The binder, a nanobody, covers a patch made mostly of β-strands, with adjoining loops, on a bacterial rhodanese-related sulfurtransferase (the sequence may represent just one domain). The patch mixes exposed hydrophobic side chains with acidic, basic and neutral polar ones. All structures and binding effects described here are predicted by computation, and none is an experimental result.

Target sequence: MELNTLAWLQTWYSSRCDGTWEHSHGVKIDALDNSGWLVTVDVDDSLHSRTLSEERDDQDWINCKVVDNQFVGAGGPGNLVEVLSIFRSWLTES

Starting nanobody: QVQLVESGGGLVQAGGSLRLSCAASGSISSFFWAGWYRQAPGKQRELVAAIITDPLEEYADSVKGRFTLSRDNAKNTVYLQMNSLKPEDTAVYYCNVAGRREYWGQGTQVTVSS

Backbone model:
């Protein structure tokens, strides 16, 4: 059975914690001033630079990037799970 | 629609400094991402520096300690202070902002002579 995205995120973070890594790596989920979510995740060199953006309407959109070993994803107020799912997908591809 | 206008590029001797400016036609505080990319001839465009959310900033390893991002929200302008310039910093520098939509400037040339 595949974990839901939040449980997967928790398991992924736990698997990275070794007493050292977590002091310079983090996960942040913030609300945006203009309605929406911002997710930032520090990752190691397991992700290459890429972008994905899609605007379906002014309340339904995503904009995700990987730069310099950081995932940065934003979305509309209903798009938090979608942004986290994109992060999961990019981290676990192949 | 937002328009971005870069300025401040040019020719400079190695070890010198330049300050790039990116003036936006609208508020930059509504974007979760503002920053600078660069592209040298025959190479892929690469991130130089970005402000994601205040105070979170990201810099390419090759420019850390030499380049500094800042912004002036009253002027809707993002700056890149480039110090201790090297010939390998030669590129076209592009301003970029991102939120629901992404916008790019037309680019400003930076050339660092030895």
């Amino acid at each position: 059975m595949e974990l839901n995205t939040l449980a997967w995120l928790q398991t992924w973070y736990s698997s990275r914690c070794d007493g050292t890594w977590e002091h310079s790596h983090g996960v942040k989920i913030d609300a945006l001033d203009n309605s929406g979510w911002l997710v930032t995740v520090d990752v190691d060199d397991s992700l290459h630079s890429r972008t994905l953006s899609e605007e379906r309407d002014d309340q339904d959109w995503i904009n995700c990037k990987v730069v310099d070993n950081q995932f940065v994803g934003a979305g509309g107020p209903g798009n938090l799970v979608e942004v986290l799912s994109i992060f999961r997908s990019w981290l676990t591809e192949s | 629609q937002v328009q971005l206008v870069e300025s401040g590029g040019g020719l400079v001797q190695a070890g010198g400094s330049l300050r790039l400016s990116c003036a936006a036609s609208g508020s930059i505080s509504s974007f979760f991402w503002a920053g600078w990319y660069r592209q040298a001839p025959g190479k892929q465009r690469e991130l130089v520096a970005a402000i994601i959310t205040d105070p979170l900033e990201e810099y390419a390893d090759s420019v850390k300690g030499r380049f500094t991002l800042s912004r002036d929200n009253a002027k809707n302008t993002v700056y890149l202070q480039m110090n201790s310039l090297k010939p390998e910093d030669t590129a076209v520098y592009y301003c970029n902002v991102a939120g629901r939509r992404e916008y790019w400037g037309q680019g400003t040339q930076v050339t660092v002579s030895s």

Residues are numbered sequentially along each chain, without an antibody numbering scheme. At the outset, the binder's CDR1 and CDR2 lie against the target's Leu38, Val67, Val72 and Ala74, while CDR3 meets the target's Glu55, Trp61, Asn63 and Lys65. Each mutant is made from the running best, initially the starting nanobody, and compared with it.

## Thr53Asn

Thr53Asn, in the binder's CDR2, leaves the modelled interface about as good as before. Asparagine rests against target Leu38 just as threonine does, so this contact does not seem to need threonine's branched shape. Elsewhere, binder Ser30 trades its backbone hydrogen bond to target Asn34 for a packing contact. The starting design remains the running best.

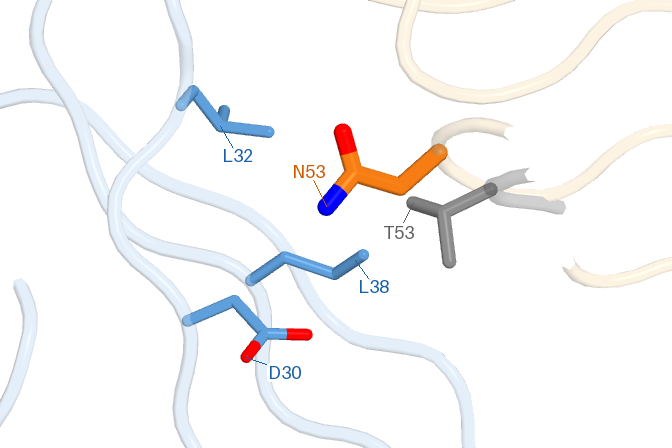
Thr53Asn beside target Asp30, Leu32 and Leu38, with the old side chain in gray, the new one in orange and target residues in blue. Here and below, any dashes link polar atoms that lie close in one sampled model; a bond that most other predictions lack is treated as absent in the text.

## Ser30Gly

In CDR1, Ser30Gly makes no appreciable difference to predicted binding. The binder residue hydrogen-bonds to target Asn34 through its backbone, which glycine can do equally well. That probably explains why the side chain is dispensable in this design. The mutation is not carried forward.

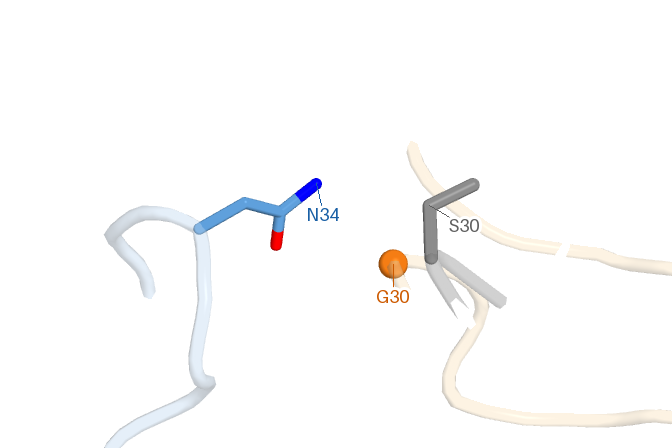
Ser30Gly with target Asn34.

## Gly99Ala

With Gly99Ala in CDR3, the modelled interface improves. Alanine keeps the backbone hydrogen bond to target Asn63 and adds no contact of its own. Binder Ser30, however, gains a hydrogen bond to the backbone of target Ser35 and touches target Trp61, while binder Arg101 stops packing against target Glu55. The added methyl group may restrict a flexible loop and help seat its neighbours. This mutant becomes the running best.

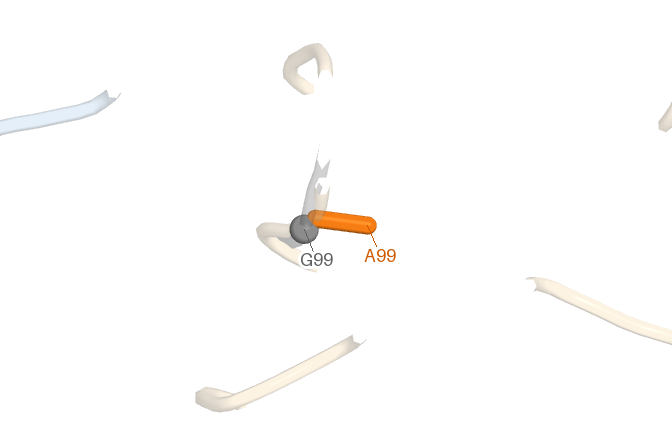
Gly99Ala, with no target residue near enough to be drawn.

## Ala99Pro

Ala99Pro, at the same CDR3 position, brings a predicted loss. Alanine's backbone hydrogen-bonds to target Asn63, whereas the proline mutant cannot be placed on the target with confidence. Proline lacks a backbone NH and tightly limits backbone angles, either of which could disturb this part of the loop. Ala99 stays.

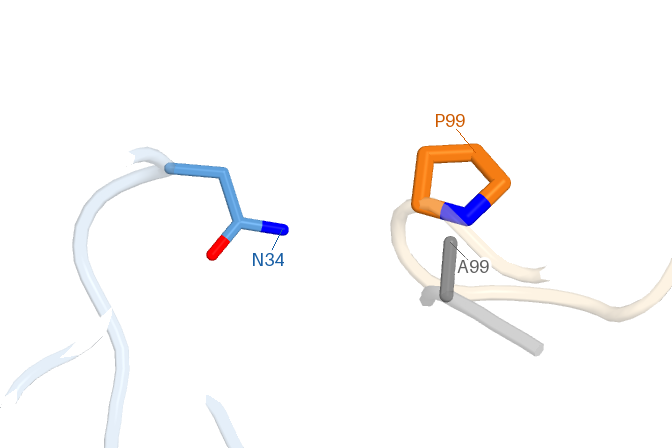
Ala99Pro with target Asn34.

## Leu56Gln

Leu56Gln in CDR2 gives a predicted gain. Leucine only grazes target Gln70, and glutamine is similarly peripheral, brushing target Lys28 and Gln70. These faint contacts do not explain the result, though an amide plausibly suits an exposed, polar edge better than a hydrocarbon does. The running best is now Gly99Ala/Leu56Gln.

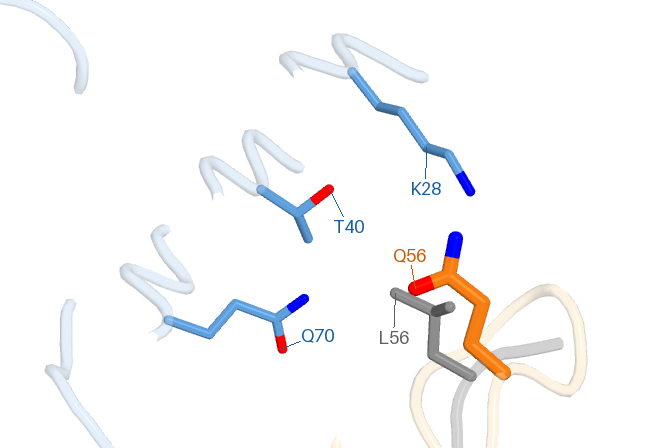
Leu56Gln near target Lys28, Thr40 and Gln70.

## Arg100Ser

The modelled interface deteriorates with Arg100Ser in CDR3. The binder's arginine lies along target Glu55, Asp58 and Trp61 and forms salt bridges with both acids. Serine still touches Glu55 and Trp61 and hydrogen-bonds to Glu55, but it has no charge and does not reach Asp58. Losing the salt bridges is the likely cost, and a new hydrogen bond from binder Gln56 to target Gln70 does not make up for it. Arg100 is retained.

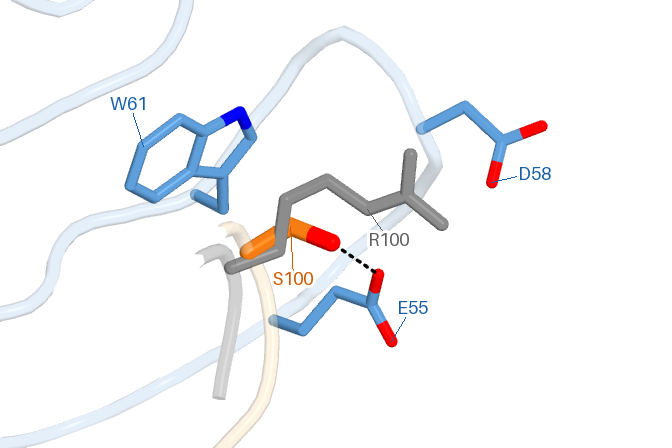
Arg100Ser with target Glu55, Asp58 and Trp61.

## Phe32Tyr

Phe32Tyr in CDR1 results in a predicted loss. The binder's phenylalanine sits among target Leu38, Asn63, Val72 and Ala74. Tyrosine adds hydrogen bonding to Asn63, including its backbone, but loses touch with Val72. Binder Glu102 also gives up its own hydrogen bond to target Asn63. The hydroxyl may shift the ring and compete with an existing partner, so that the new bonds bring no net benefit. Phe32 stays.

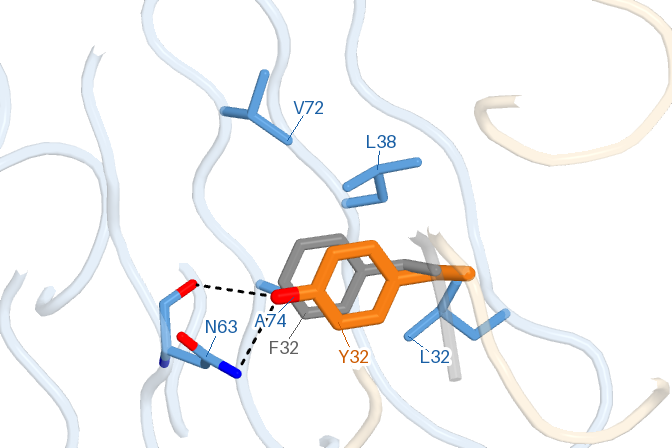
Phe32Tyr among target Leu32, Leu38, Asn63, Val72 and Ala74.

## Phe32Ile

Placing isoleucine at that CDR1 position, Phe32Ile, causes a large predicted loss. No reliable binding arrangement emerges, so the new contacts cannot be described. Isoleucine is hydrophobic but shorter and branched near the backbone, and it probably cannot span target Leu38, Val72 and Ala74 as the flat ring does. The running best is unchanged.

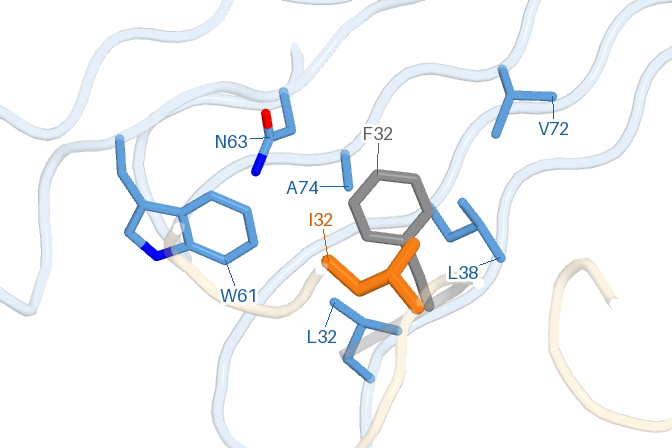
Phe32Ile among target Leu32, Leu38, Trp61, Asn63, Val72 and Ala74.

## Arg100Tyr

With Arg100Tyr in CDR3, the modelled interface deteriorates sharply. The mutant's position on the target is uncertain. A tyrosine ring could in principle pack against target Trp61, but it cannot replace arginine's salt bridges to target Glu55 and Asp58, which suggests that bulk alone is insufficient here. The binder keeps Arg100.

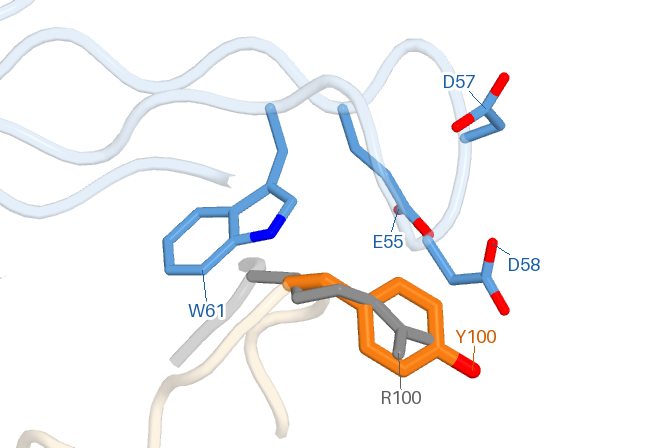
Arg100Tyr with target Glu55, Asp57, Asp58 and Trp61.

## Trp33Ile

Trp33Ile in CDR1 is roughly neutral for predicted binding. Tryptophan packs against target Lys65 and Val67, while isoleucine keeps Lys65 and exchanges Val67 for Val72. Binder Ile52 also comes into contact with target Val72. Unlike its neighbour at position 32, this binder position appears to manage with a smaller aliphatic side chain. With nothing gained overall, Trp33 stays.

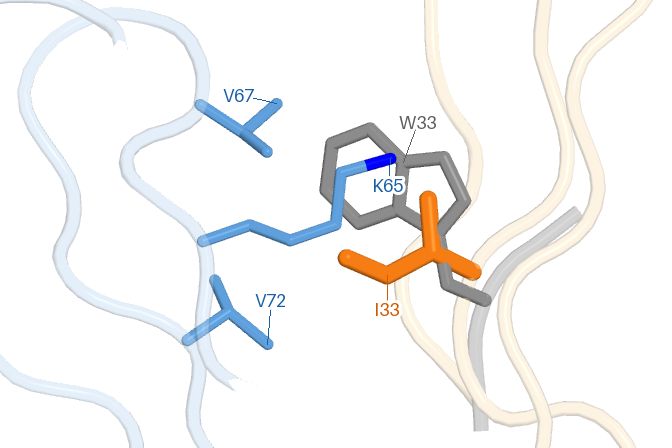
Trp33Ile with target Lys65, Val67 and Val72.

## Ala99Asn

For Ala99Asn in CDR3, the outcome is a predicted loss. The backbone hydrogen bond to target Asn63 survives, but the new amide finds no partner. Binder Asn96 loses a hydrogen bond to target Lys65, and binder Ser30 and Glu102 no longer pack on target Trp61 and Asn63 respectively, although other contacts form. Taken with glycine and proline, this suggests that the loop does best with a small side chain on an ordinary backbone. Alanine is kept.

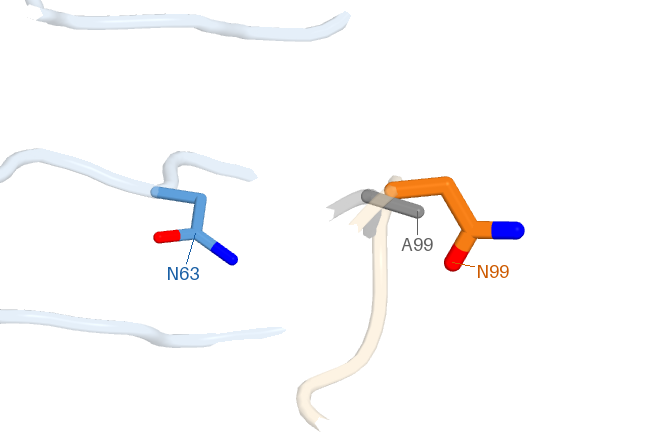
Ala99Asn with target Asn63.

## Glu102Asp

Shortening an acid in CDR3 with Glu102Asp leaves the modelled interface about level. Glutamate packs against and hydrogen-bonds to target Asn63, and forms a salt bridge with target Lys65. Aspartate keeps only the hydrogen bond. The salt bridge may therefore contribute little, as is common for ion pairs exposed to water. The running best retains Glu102.

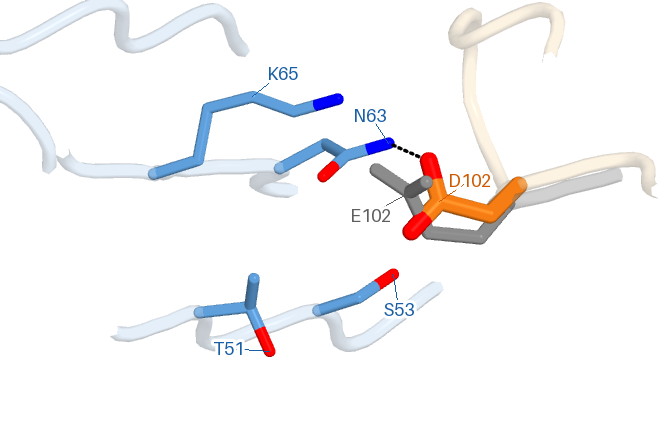
Glu102Asp with target Thr51, Ser53, Asn63 and Lys65.

## Arg101Gly

Arg101Gly in CDR3 makes the modelled interface deteriorate. The binder's salt bridge from this position to target Glu55 disappears, and glycine instead makes a backbone hydrogen bond to target Asn63. The exchange probably costs both charge complementarity and some loop rigidity, and this mutant cannot separate the two. Arg101 stays.

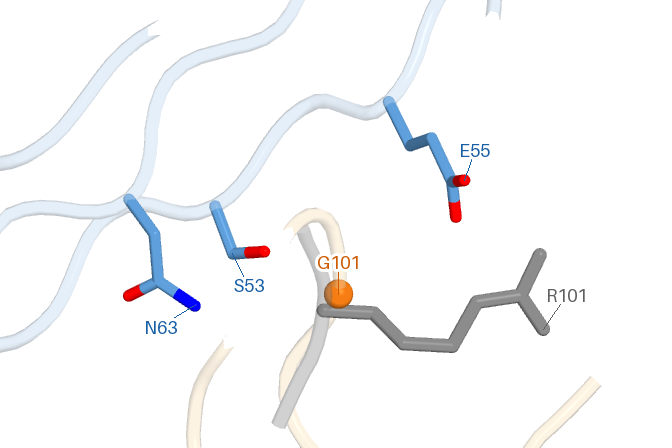
Arg101Gly with target Ser53, Glu55 and Asn63.

## Arg100Leu

A large predicted loss follows from Arg100Leu in CDR3. No dependable model of the complex is obtained. Leucine might mimic the hydrocarbon stem of arginine against target Trp61, but it offers nothing to the carboxylates of target Glu55 and Asp58. As with serine and tyrosine, the missing positive charge is a likely cause. The mutation is discarded.

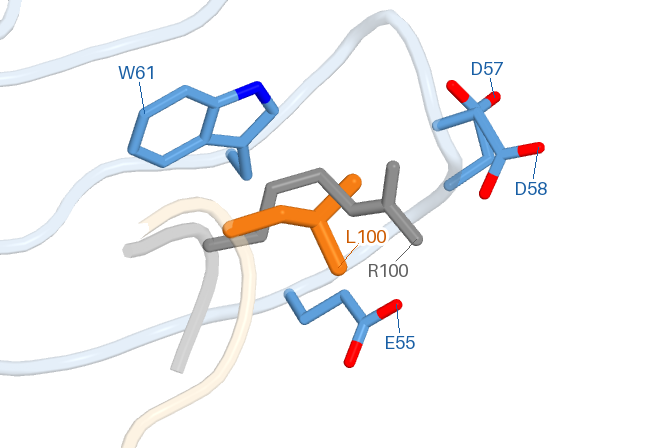
Arg100Leu with target Glu55, Asp57, Asp58 and Trp61.

## Phe32Leu

Under Phe32Leu in CDR1, the modelled interface deteriorates greatly. As with isoleucine, the binder has no convincing placement. Leucine branches farther from the backbone, so the earlier loss is unlikely to reflect isoleucine's branching alone. The area and flatness of the ring seem to matter against target Leu38, Asn63, Val72 and Ala74. Phe32 is retained.

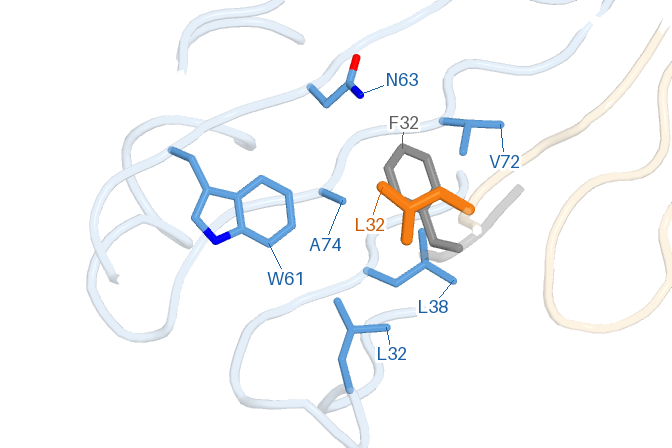
Phe32Leu among target Leu32, Leu38, Trp61, Asn63, Val72 and Ala74.

## Glu58Leu

Glu58Leu in CDR2 produces a large predicted gain. The binder's glutamate sits close to target Asp68, one negative charge beside another. Leucine removes that pairing and only brushes target Asp68 and Gln70. Nearby, binder Ile52 now packs on target Val72, and binder Asp54 both packs on target Lys28 and hydrogen-bonds to target Thr40. The benefit seems largely indirect, with relief of repulsion perhaps helping CDR2 settle onto the strands. The running best becomes Gly99Ala/Leu56Gln/Glu58Leu.

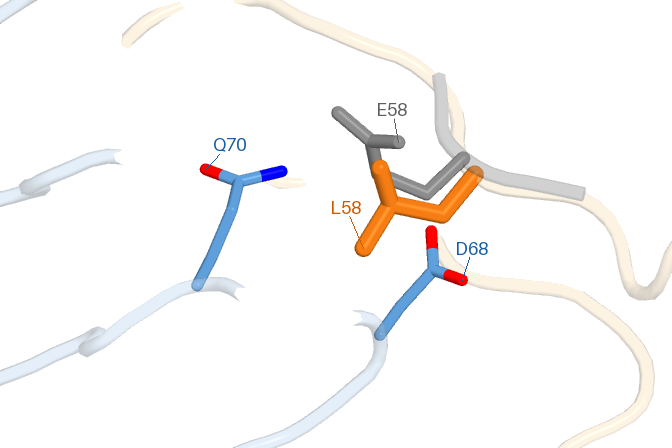
Glu58Leu with target Asp68 and Gln70.

## Phe32Val

On this background, Phe32Val in CDR1 leads to a large predicted loss. Valine touches only target Ala74, giving up Leu38, Asn63 and Val72. Binder Ser30 also loses its hydrogen bonds to the backbone of target Asn34 and Ser35, along with its contact with target Trp61. The phenyl ring thus appears both to fill its site and to hold the rest of CDR1 in place. Phe32 stays.

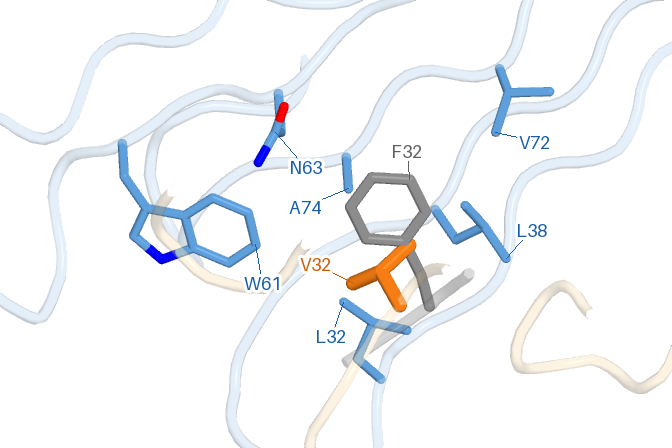
Phe32Val among target Leu32, Leu38, Trp61, Asn63, Val72 and Ala74.

## Arg100Ser with Leu58 present

Arg100Ser in CDR3, now made on the Leu58 background, gives a large predicted loss. Serine again hydrogen-bonds to target Glu55 and touches Trp61, without the salt bridges to target Glu55 and Asp58. This time binder Ser30 also loses its hydrogen bonds to the target's Asn34 and Ser35 backbone, which may help explain the steeper drop. The changes in CDR2 do not make Arg100 dispensable, and it is kept.

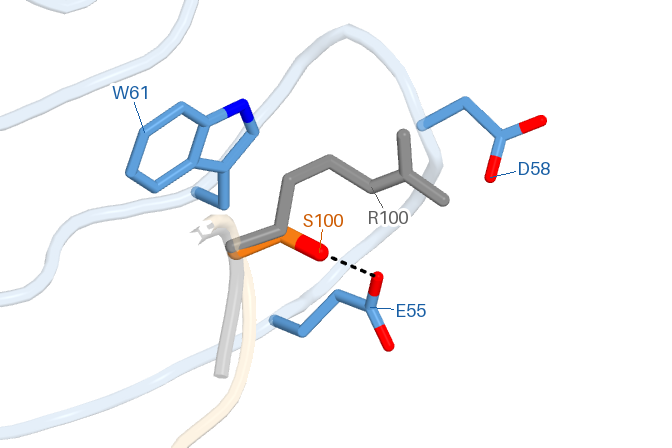
Arg100Ser with target Glu55, Asp58 and Trp61.

## Leu58Gln

With Leu58Gln in CDR2, the modelled interface deteriorates. Glutamine hydrogen-bonds to target Gln70, which leucine barely reaches, but binder Asp54 loses its packing on target Lys28 and its hydrogen bond to target Thr40. Since glutamine is also uncharged, removing the acid is probably only part of leucine's advantage. A nonpolar side chain may position CDR2 better. Leu58 stays.

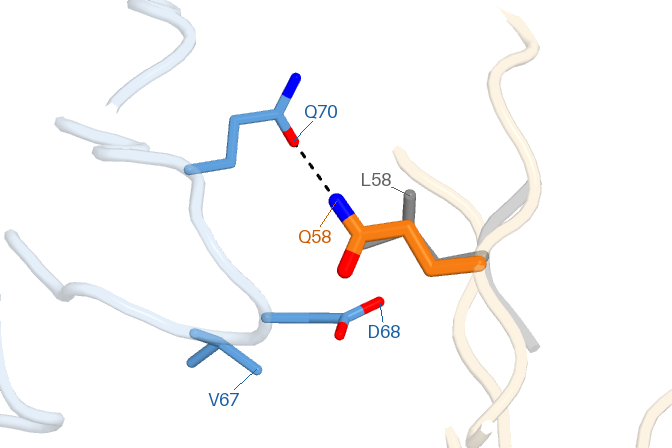
Leu58Gln with target Val67, Asp68 and Gln70.

## The final design

The best design overall is Gly99Ala/Leu56Gln/Glu58Leu. It shows a large predicted gain over the starting nanobody, and its interface is modelled with confidence.

Final sequence: QVQLVESGGGLVQAGGSLRLSCAASGSISSFFWAGWYRQAPGKQRELVAAIITDPQELYADSVKGRFTLSRDNAKNTVYLQMNSLKPEDTAVYYCNVAARREYWGQGTQVTVSS

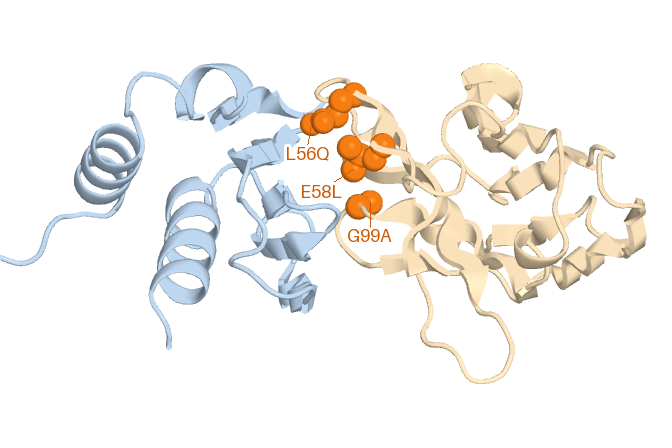
The whole final complex, with the target in pale blue, the binder in pale orange and the side chains that differ from the start as orange spheres.

## What this target wants from a binder

The predictions favor two anchors. One is phenylalanine at binder position 32, set among target Leu38, Asn63, Val72 and Ala74, where both aliphatic replacements and an added hydroxyl do worse. The other is arginine at binder position 100, lying against target Trp61 and pairing with target Glu55 and Asp58, supported by binder Arg101 on Glu55. Uncharged replacements at either arginine are best avoided.

Around these anchors, the models prefer alanine at binder position 99 over glycine, proline or asparagine. In CDR2 they favor glutamine over leucine at 56, and leucine at 58, where an acid would face target Asp68. In that arrangement binder Asp54 forms a salt bridge with target Lys28 and a hydrogen bond to target Thr40. Binder positions 30, 33, 53 and 102 each tolerate the one substitution tried. An extra hydrogen bond is no guarantee of a predicted gain, since Tyr32 and Gln58 both add hydrogen bonding yet do worse as neighbouring contacts are lost.